# Shaping a nanobody against a Nakamurella exonuclease

The target was an exonuclease from Nakamurella, possibly just one domain of it, and the binder was a nanobody of 122 residues.

Target sequence: MRADLPGARTRAEQFDQAVLDAAAEMELRWPKDIASIDFAVDDVPPVPAGPIVPHQDIVLDGGVPLTRFTPPGVDSRGRATRARIVVYRRPLELRAGDSGDLADLVAEVLAEQISAVLGGGDAG

Starting binder: QVQLQESGGGSVQAGGSLKLSCAASGRPSSFDDIGWFRQAPGQDREFVATINEIGPEFYADSVKGRFTISRDNAKNTGYLQMNSLKPEDTAVYYCAAFEKILIGLHDFDGYWGQGTQVTVSS

In silico complex, binder last:
Amino acid sequence: MRADLPGARTRAEQFDQAVLDAAAEMELRWPKDIASIDFAVDDVPPVPAGPIVPHQDIVLDGGVPLTRFTPPGVDSRGRATRARIVVYRRPLELRAGDSGDLADLVAEVLAEQISAVLGGGDAG
Amino acid sequence: QVQLQESGGGSVQAGGSLKLSCAASGRPSSFDDIGWFRQAPGQDREFVATINEIGPEFYADSVKGRFTISRDNAKNTGYLQMNSLKPEDTAVYYCAAFEKILIGLHDFDGYWGQGTQVTVSS
């Protein structure tokens, strides 16, 4: 039997940790503005009914959502929900290629989504 | 165990104002967010406004500029000032209280009040 591998997180656990680290960085950067925003992870974005047009609530790569902001609402089970940013794992893993770049990419995309939602980032 | 008590509902003519209150009790001294949702007859319940304990606010597009949410953290009470009311605002208004969800958890756990009727006549 092989001994346990050093640092034996699954890819999903590594992604979750990258999102946690990025969220902590965002809280330092925008502490008041994102206090009401939950961060969530999903594997893939929903299949769209048609082309996704650019929108401040979605960060896209080649027409594929990387993140999505959802305002407070009511879910399909009738539960109240807070504002959320959902981060999509598979598209980000594909864009990053190697897992070593993934943490930086997650932080960049989260910052882009938060800036778009707040409308308060410096204009390039 | 958690109890949310709404008050301030009633009937007004279009263009009028009402102020709703939501007092929360029975849990830790505060919630991260307090919010308002509404349900008109034959419709799904919909988001109206939320406010975080340190200030951030969200509003549905249909009420922006007309409704103002606020809270008094010492009283653990949220308020919804509703101005320029329209017949379309007629609904049962529900208070909700929220705790922040940890990253990686997809389930959400919030609490509902019993609702208060708002009726806006033309």

Residues are numbered sequentially along each chain, without an antibody numbering scheme. Every structure and outcome here came from a model's prediction, and none from an experiment.

The starting design met the target with both loops and framework. Its framework residues F37, R45, F47 and W112 covered target P72, G73, V74 and A80. In CDR1, binder D33 formed a salt bridge with target R82, while CDR2 lay along the target's K32–S36 loop and reached P72. CDR3 touched target L20, D38, F39 and A80–R82, and made salt bridges with E27 and R79.

Each design below added mutations to the best binder so far, called the parent, and was compared with it.

## 1. N52D + I103L

In CDR2, N52 hydrogen-bonded to the backbone of target A35 and touched A35 and S36. In CDR3, I103 rested against target L20 and F39. With N52D + I103L in the binder, predicted affinity fell sharply, and no reliable pose emerged. Aspartate lacks asparagine's side-chain hydrogen-bond donor and may have been a poor partner for that backbone, though the reshaped side chain at 103 could also have mattered.

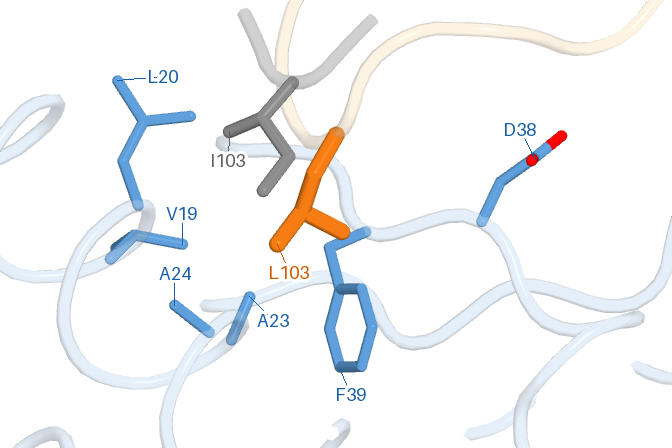
I103L near target V19, L20 and F39, with the variant laid onto the parent's pose; in all close-ups the old side chain is gray, the new one orange and the target's residues blue. Only one of the repeated predictions is pictured each time, with dashes for its possible hydrogen bonds; the text counts only contacts that most of the models share.

## 2. T50I + I54Y

Both positions lay in CDR2, T50 against target P72 and I54 against target K32 and A35. The model put this pair about level with the parent, which was retained. I50 still touched P72, while Y54 touched only K32. Binder D32 gained a salt bridge with target R82, and CDR3 reached target D16, but binder K100 left R82. The gains and losses may have cancelled.

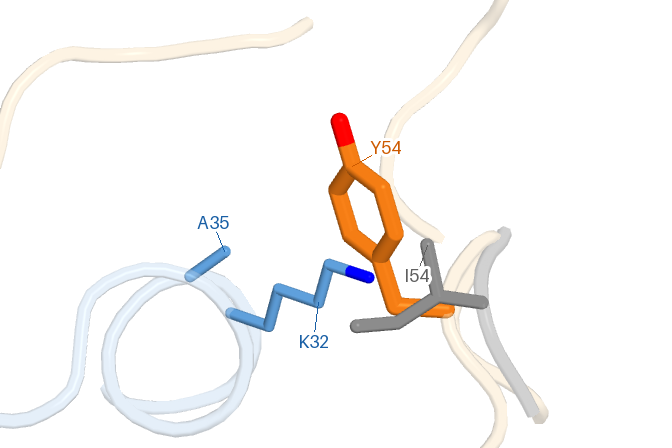
I54Y beside target K32 and A35, with the old binder laid onto the new pose.

## 3. F58M + I101L

F58 in CDR2 covered target F69, P72 and A83. I101 in CDR3 touched target D38 and hydrogen-bonded to it through its backbone. In terms of predicted binding, F58M + I101L was neither a gain nor a loss, so the parent stayed. M58 kept P72 and A83 but lost F69, and L101 only grazed target D38 and R82. These thinner contacts did not explain the even result.

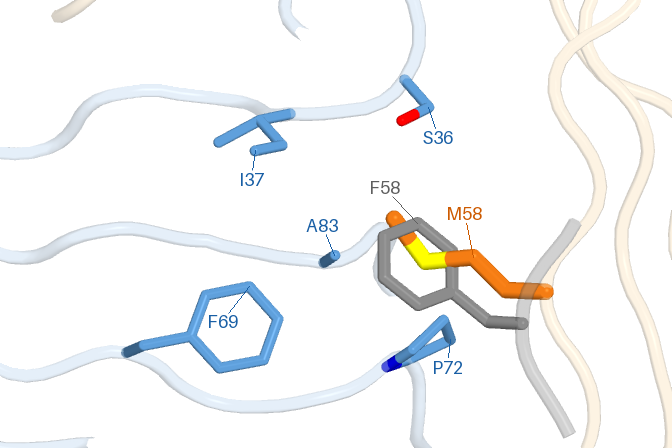
F58M beside target F69, P72 and A83.

## 4. P56R + E99D

P56 in CDR2 lay against target D33, and E99 in CDR3 only brushed target R82. When P56R + E99D went into the binder, expected affinity dropped steeply, leaving no dependable pose. Although arginine could in principle pair with target D33, removing proline may have loosened CDR2. Shortening the acid at 99 might equally have disturbed CDR3.

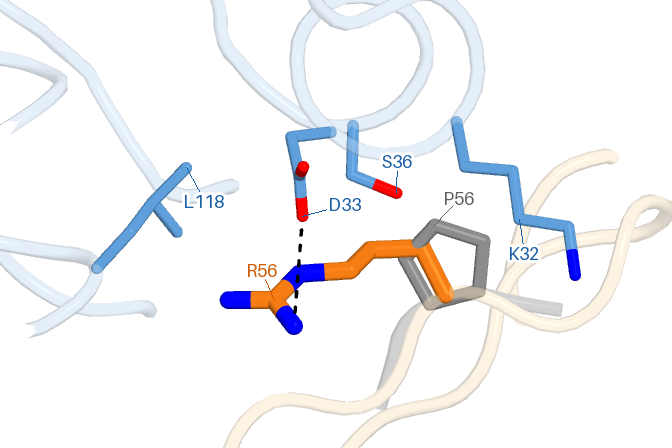
P56R near target K32, D33 and S36.

## 5. I54Q + F108Y

I54 touched target K32 and A35, while F108 in CDR3 skimmed target R79 and A80. The prediction showed essentially no change from the parent, and neither mutation was kept. Q54 held only A35, and Y108 leaned on target R82. Binder K100 lost its salt bridge with target E27 but also moved away from the like charge of R82, a possible trade-off.

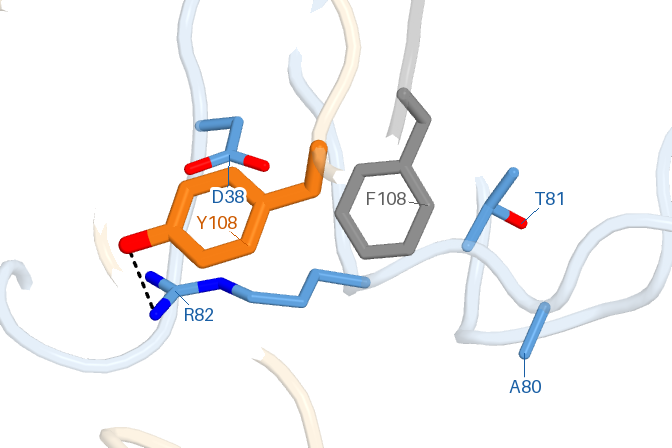
F108Y near target A80, T81 and R82.

## 6. F98M + G104I

Both residues belonged to CDR3. F98 lay across target A80, T81 and R82, and G104 hardly reached target F39. For modelled binding, F98M + G104I was an improvement, and it became the parent.

M98 kept the same partners, while I104 added contact with target D38 and A40. Binder I101 lost its packing against D38, and the close approach of like charges between binder K100 and target R82 disappeared. A flexible methionine may have fitted better, or isoleucine may have filled empty space; the pair did not separate these effects.

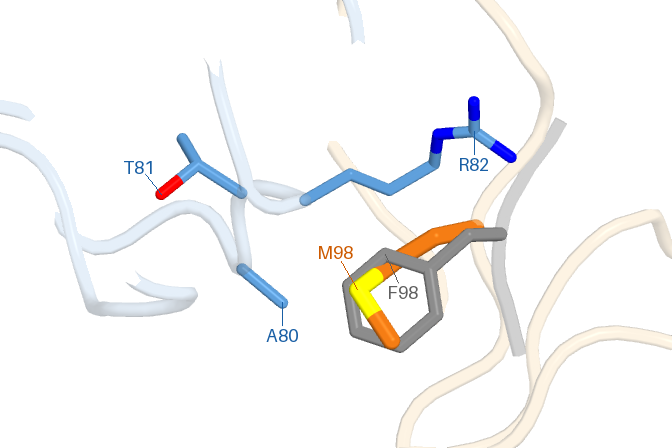
F98M against target A80, T81 and R82.

## 7. K100P

K100 in CDR3 formed a salt bridge with target E27 and lay against R82. With proline in its place, predicted affinity fell a long way, and the mutation was dropped. P100 still touched R82 but could not pair with E27. Since design 5 had lost that bridge without a net penalty, proline's restriction of the loop backbone probably contributed too.

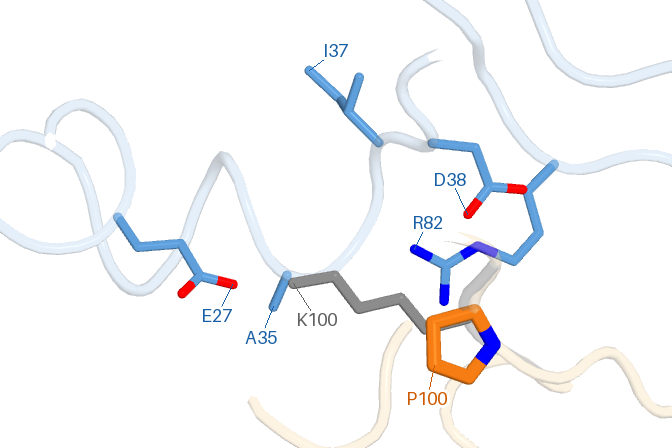
K100P near target E27, D38 and R82.

## 8. T50P + F58I

T50 and F58 both touched target P72, with F58 also reaching F69 and A83. The model scored this pair as a large regression and found no convincing pose. Proline may have distorted the strand leading into the CDR2 loop, and branched isoleucine may have covered the target's nonpolar patch poorly.

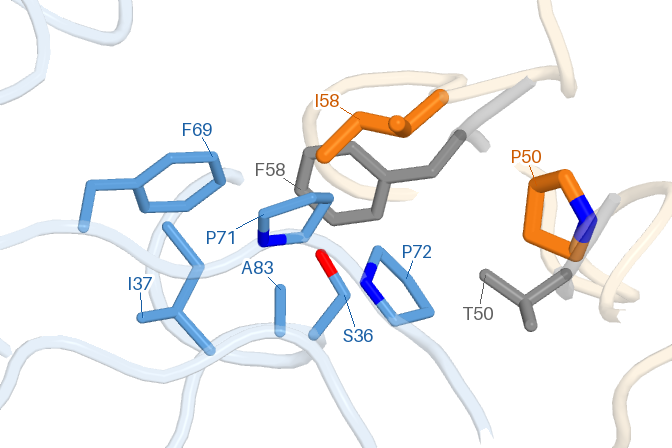
T50P + F58I around target F69, P72 and A83.

## 9. P56L + E99L

In this parent, P56 only grazed target K32, D33 and S36, and E99 grazed target D38 and R82. In terms of computed binding, P56L + E99L was a long step backward, without a trustworthy pose. Such faint contacts could not account for the loss. Together with design 4, it suggested that at least one of these residues supported the binder's loop shape.

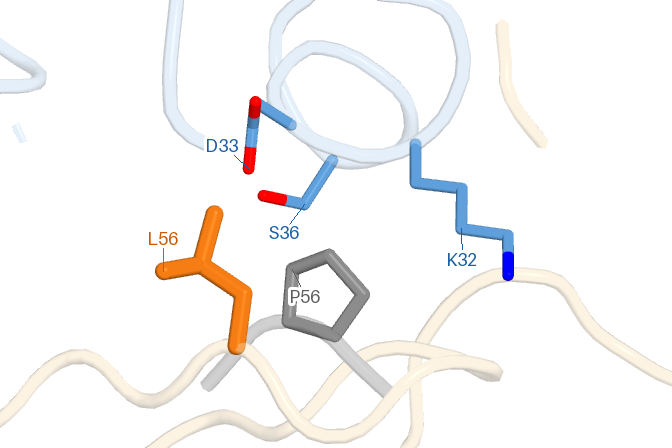
P56L near target K32, D33 and S36.

## 10. I54Y + G55N

I54 touched target K32 and A35, whereas its neighbour G55 had no consistent partner. Putting I54Y + G55N into the binder lowered predicted affinity greatly. Y54 kept both contacts and N55 made no lasting ones, but binder N52 lost its hydrogen bond to the backbone of target A35. Glycine permits turns that other residues resist, so its replacement may have shifted CDR2, although G55N was never tested alone.

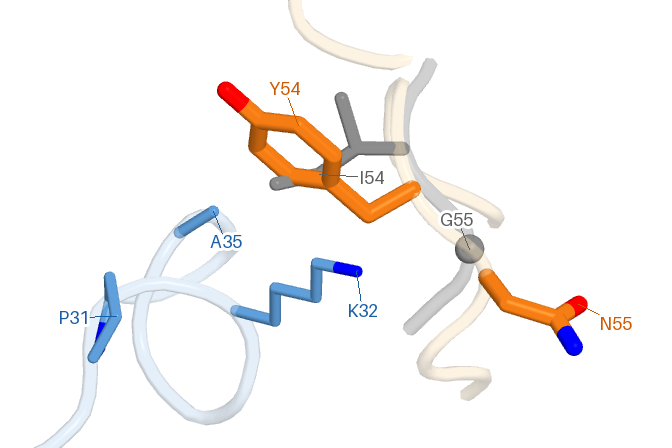
I54Y + G55N near target P31, K32 and A35.

## 11. I104Q

I104, introduced in design 6, rested on target D38 and A40. The prediction counted glutamine as an improvement on the parent, and it was carried forward. Q104 hydrogen-bonded to D16 on a target helix, and binder I103 gained contact with target V41. A polar amide plausibly suited these acidic surroundings better than a hydrocarbon did, and may have let CDR3 settle differently.

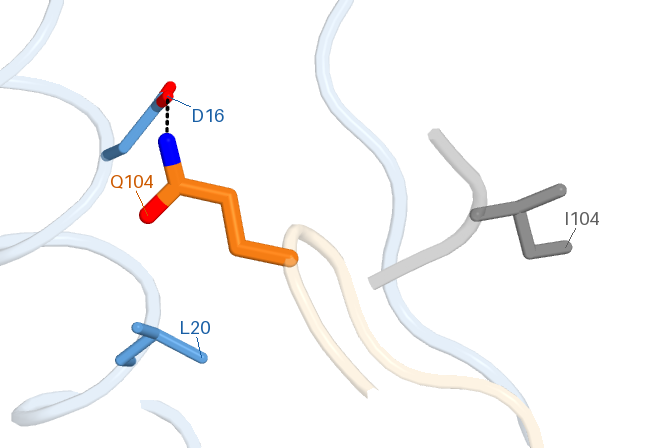
I104Q near target D16 and L20, with the old binder laid onto the new pose.

## 12. M98I + L102M

M98 now touched target A80 and R82, while L102, also in CDR3, just brushed target F39. For predicted binding, M98I + L102M was a step backward, so the parent stayed. I98 added target T81, and M102 had no stable contact. The contacts did not explain the decline, though isoleucine's branching near the backbone may have fitted less comfortably.

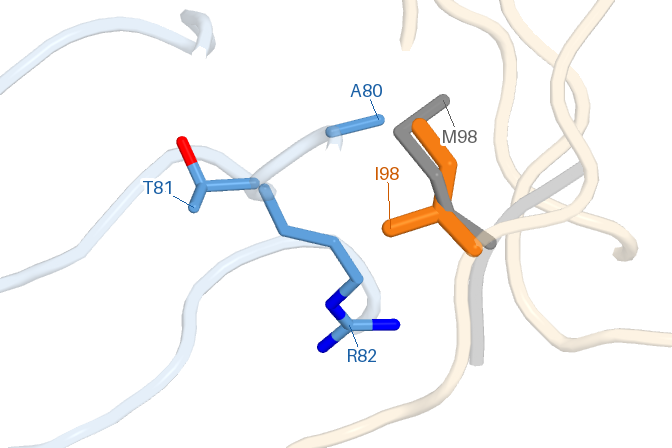
M98I against target A80, T81 and R82.

## 13. D33E + K100R

Binder D33 formed a salt bridge with target R82, and binder K100 touched R82 while pairing with target E27. When both were lengthened without changing charge, expected affinity fell. Both bridges survived and E33 also reached target S36, but R100 brought its positive charge close to R82. That repulsion, or crowding by the longer side chains, may have been the cost.

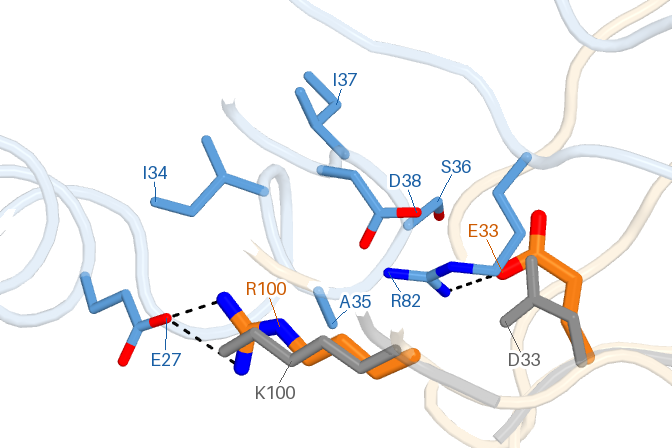
D33E + K100R around target E27, S36 and R82.

## 14. D33E + M98Y

Binder D33 and M98 shared target R82 as a partner, and M98 also touched target A80. The model placed this pair far below the parent and could not settle on a pose. Enlarging two residues beside the same arginine may have overcrowded it. Phenylalanine had been accommodated at 98 in the start, so an aromatic ring alone was an incomplete explanation.

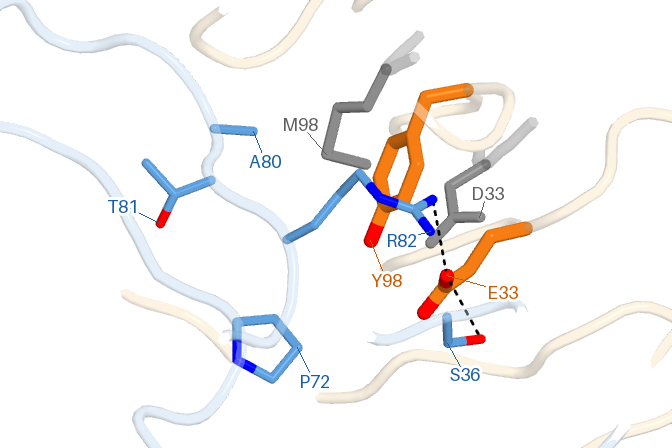
D33E + M98Y near target A80, T81 and R82.

## 15. F58Q + M98W

F58 covered target S36, F69, P72 and A83, and M98 lay against target A80 and R82. In terms of modelled binding, F58Q + M98W was a major setback, with no credible pose. Glutamine put a polar group on a largely nonpolar patch, and tryptophan added considerable bulk. Either could have been responsible.

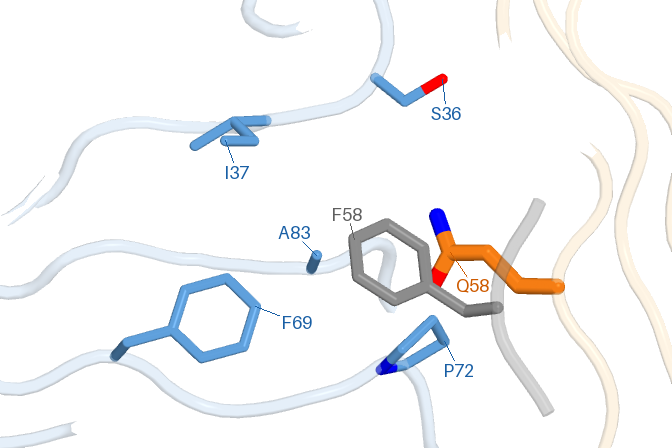
F58Q beside target F69, P72 and A83.

## 16. I54Y

I54 still touched target K32 and A35. When tyrosine alone was put into the binder, predicted affinity fell, and the parent was retained. Y54 touched only A35, and binder K100 came close to the like charge of target R82. The larger ring may have nudged the binder into a less favorable position.

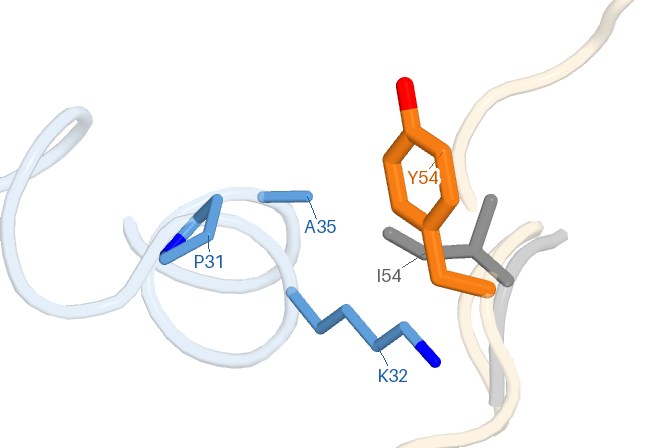
I54Y near target P31, K32 and A35.

## 17. I54Y + G110S

I54 had the same partners, target K32 and A35, while G110 in CDR3 made no regular contact. The model rated I54Y + G110S an improvement, and both mutations entered the parent.

Y54 touched K32. S110 lay against target A80 and hydrogen-bonded to its backbone. Nearby, binder L105 gained target A40, H106 made a backbone hydrogen bond to target R79, and F108 reached target T81. Because I54Y alone had hurt the same parent, the credit pointed to G110S, whose small hydroxyl probably helped fasten CDR3 along the target strand.

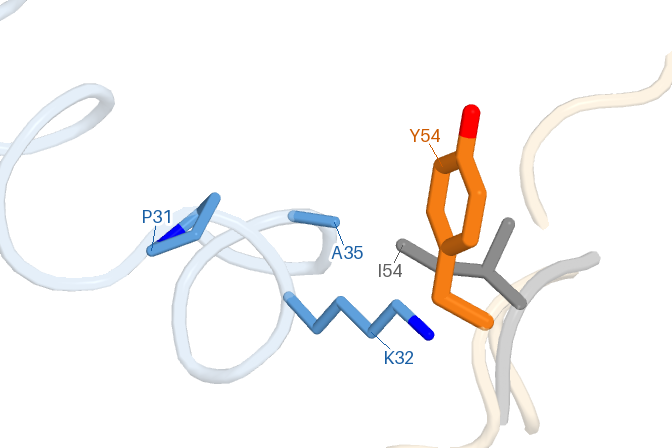
I54Y shown with target P31, K32 and A35.

## 18. T50I + Q104I

T50 touched target P72, while Q104 no longer had a steady partner in this parent. For predicted binding, T50I + Q104I was a step backward and was not kept.

I50 added target R82. I104 touched target D38, A40 and R84 and made a backbone hydrogen bond with F39. Binder K100 bonded to the backbone of target I37 but approached the charge of R82, and binder L105 lost A40. The extra contacts may not have repaid these costs. The result agreed with design 11's preference for glutamine, though T50I clouded the comparison.

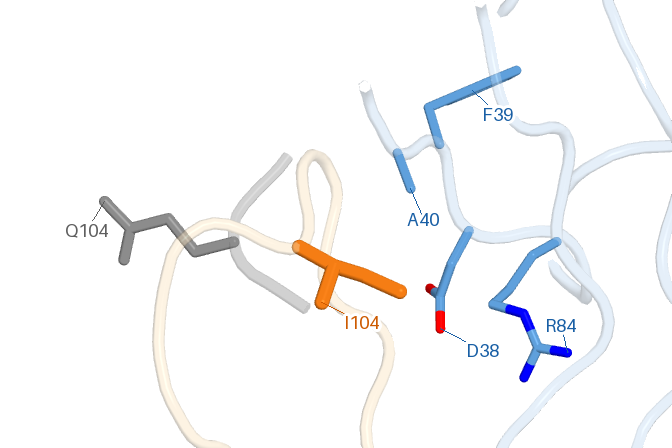
Q104I near target D38, F39, A40 and R84.

## What the target asked of a binder

The best binder was design 17, carrying I54Y + F98M + G104Q + G110S relative to the start. Its predicted binding was far better than the starting design's, and its modelled interface was moderately confident.

Final binder: QVQLQESGGGSVQAGGSLKLSCAASGRPSSFDDIGWFRQAPGQDREFVATINEYGPEFYADSVKGRFTISRDNAKNTGYLQMNSLKPEDTAVYYCAAMEKILIQLHDFDSYWGQGTQVTVSS

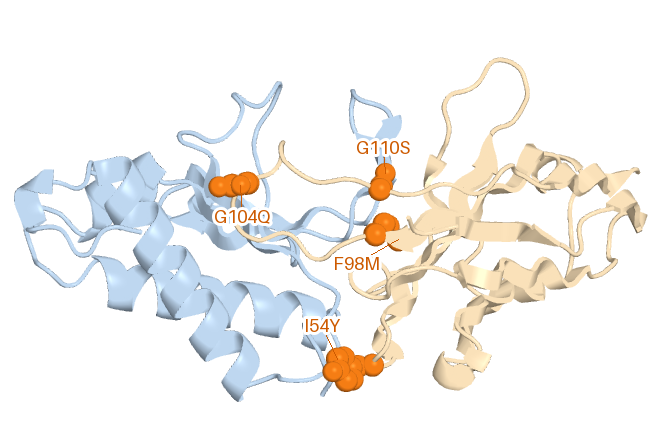
The whole final complex, with the target pale blue, the binder pale orange and the side chains that differ from the start as orange spheres.

The predictions favored nonpolar cover for target F69, P72–V74, A80 and A83, supplied mainly by binder F37, F47, F58 and W112. Methionine at binder 98 fitted against target A80 and R82, and binder I103 met target V19, L20 and V41. Polar anchors complemented this packing: binder D33 paired with target R82, K100 with target E27, and N52 with the backbone of target A35.

The clearest predicted gains came from polar CDR3 side chains. Serine at 110 bonded to the backbone of target A80, while the backbones of binder L105, H106 and F108 engaged target R79. Glutamine was preferred to isoleucine at 104, although its bond to target D16 did not persist. Tyrosine at 54 showed no benefit of its own.

The predictions argued against proline at binder 100. With less certainty, because the mutations came in pairs, they also disfavored proline at 50, aspartate at 52, isoleucine or glutamine at 58, replacing G55, changing P56 and E99 together, and crowding target R82 with larger side chains.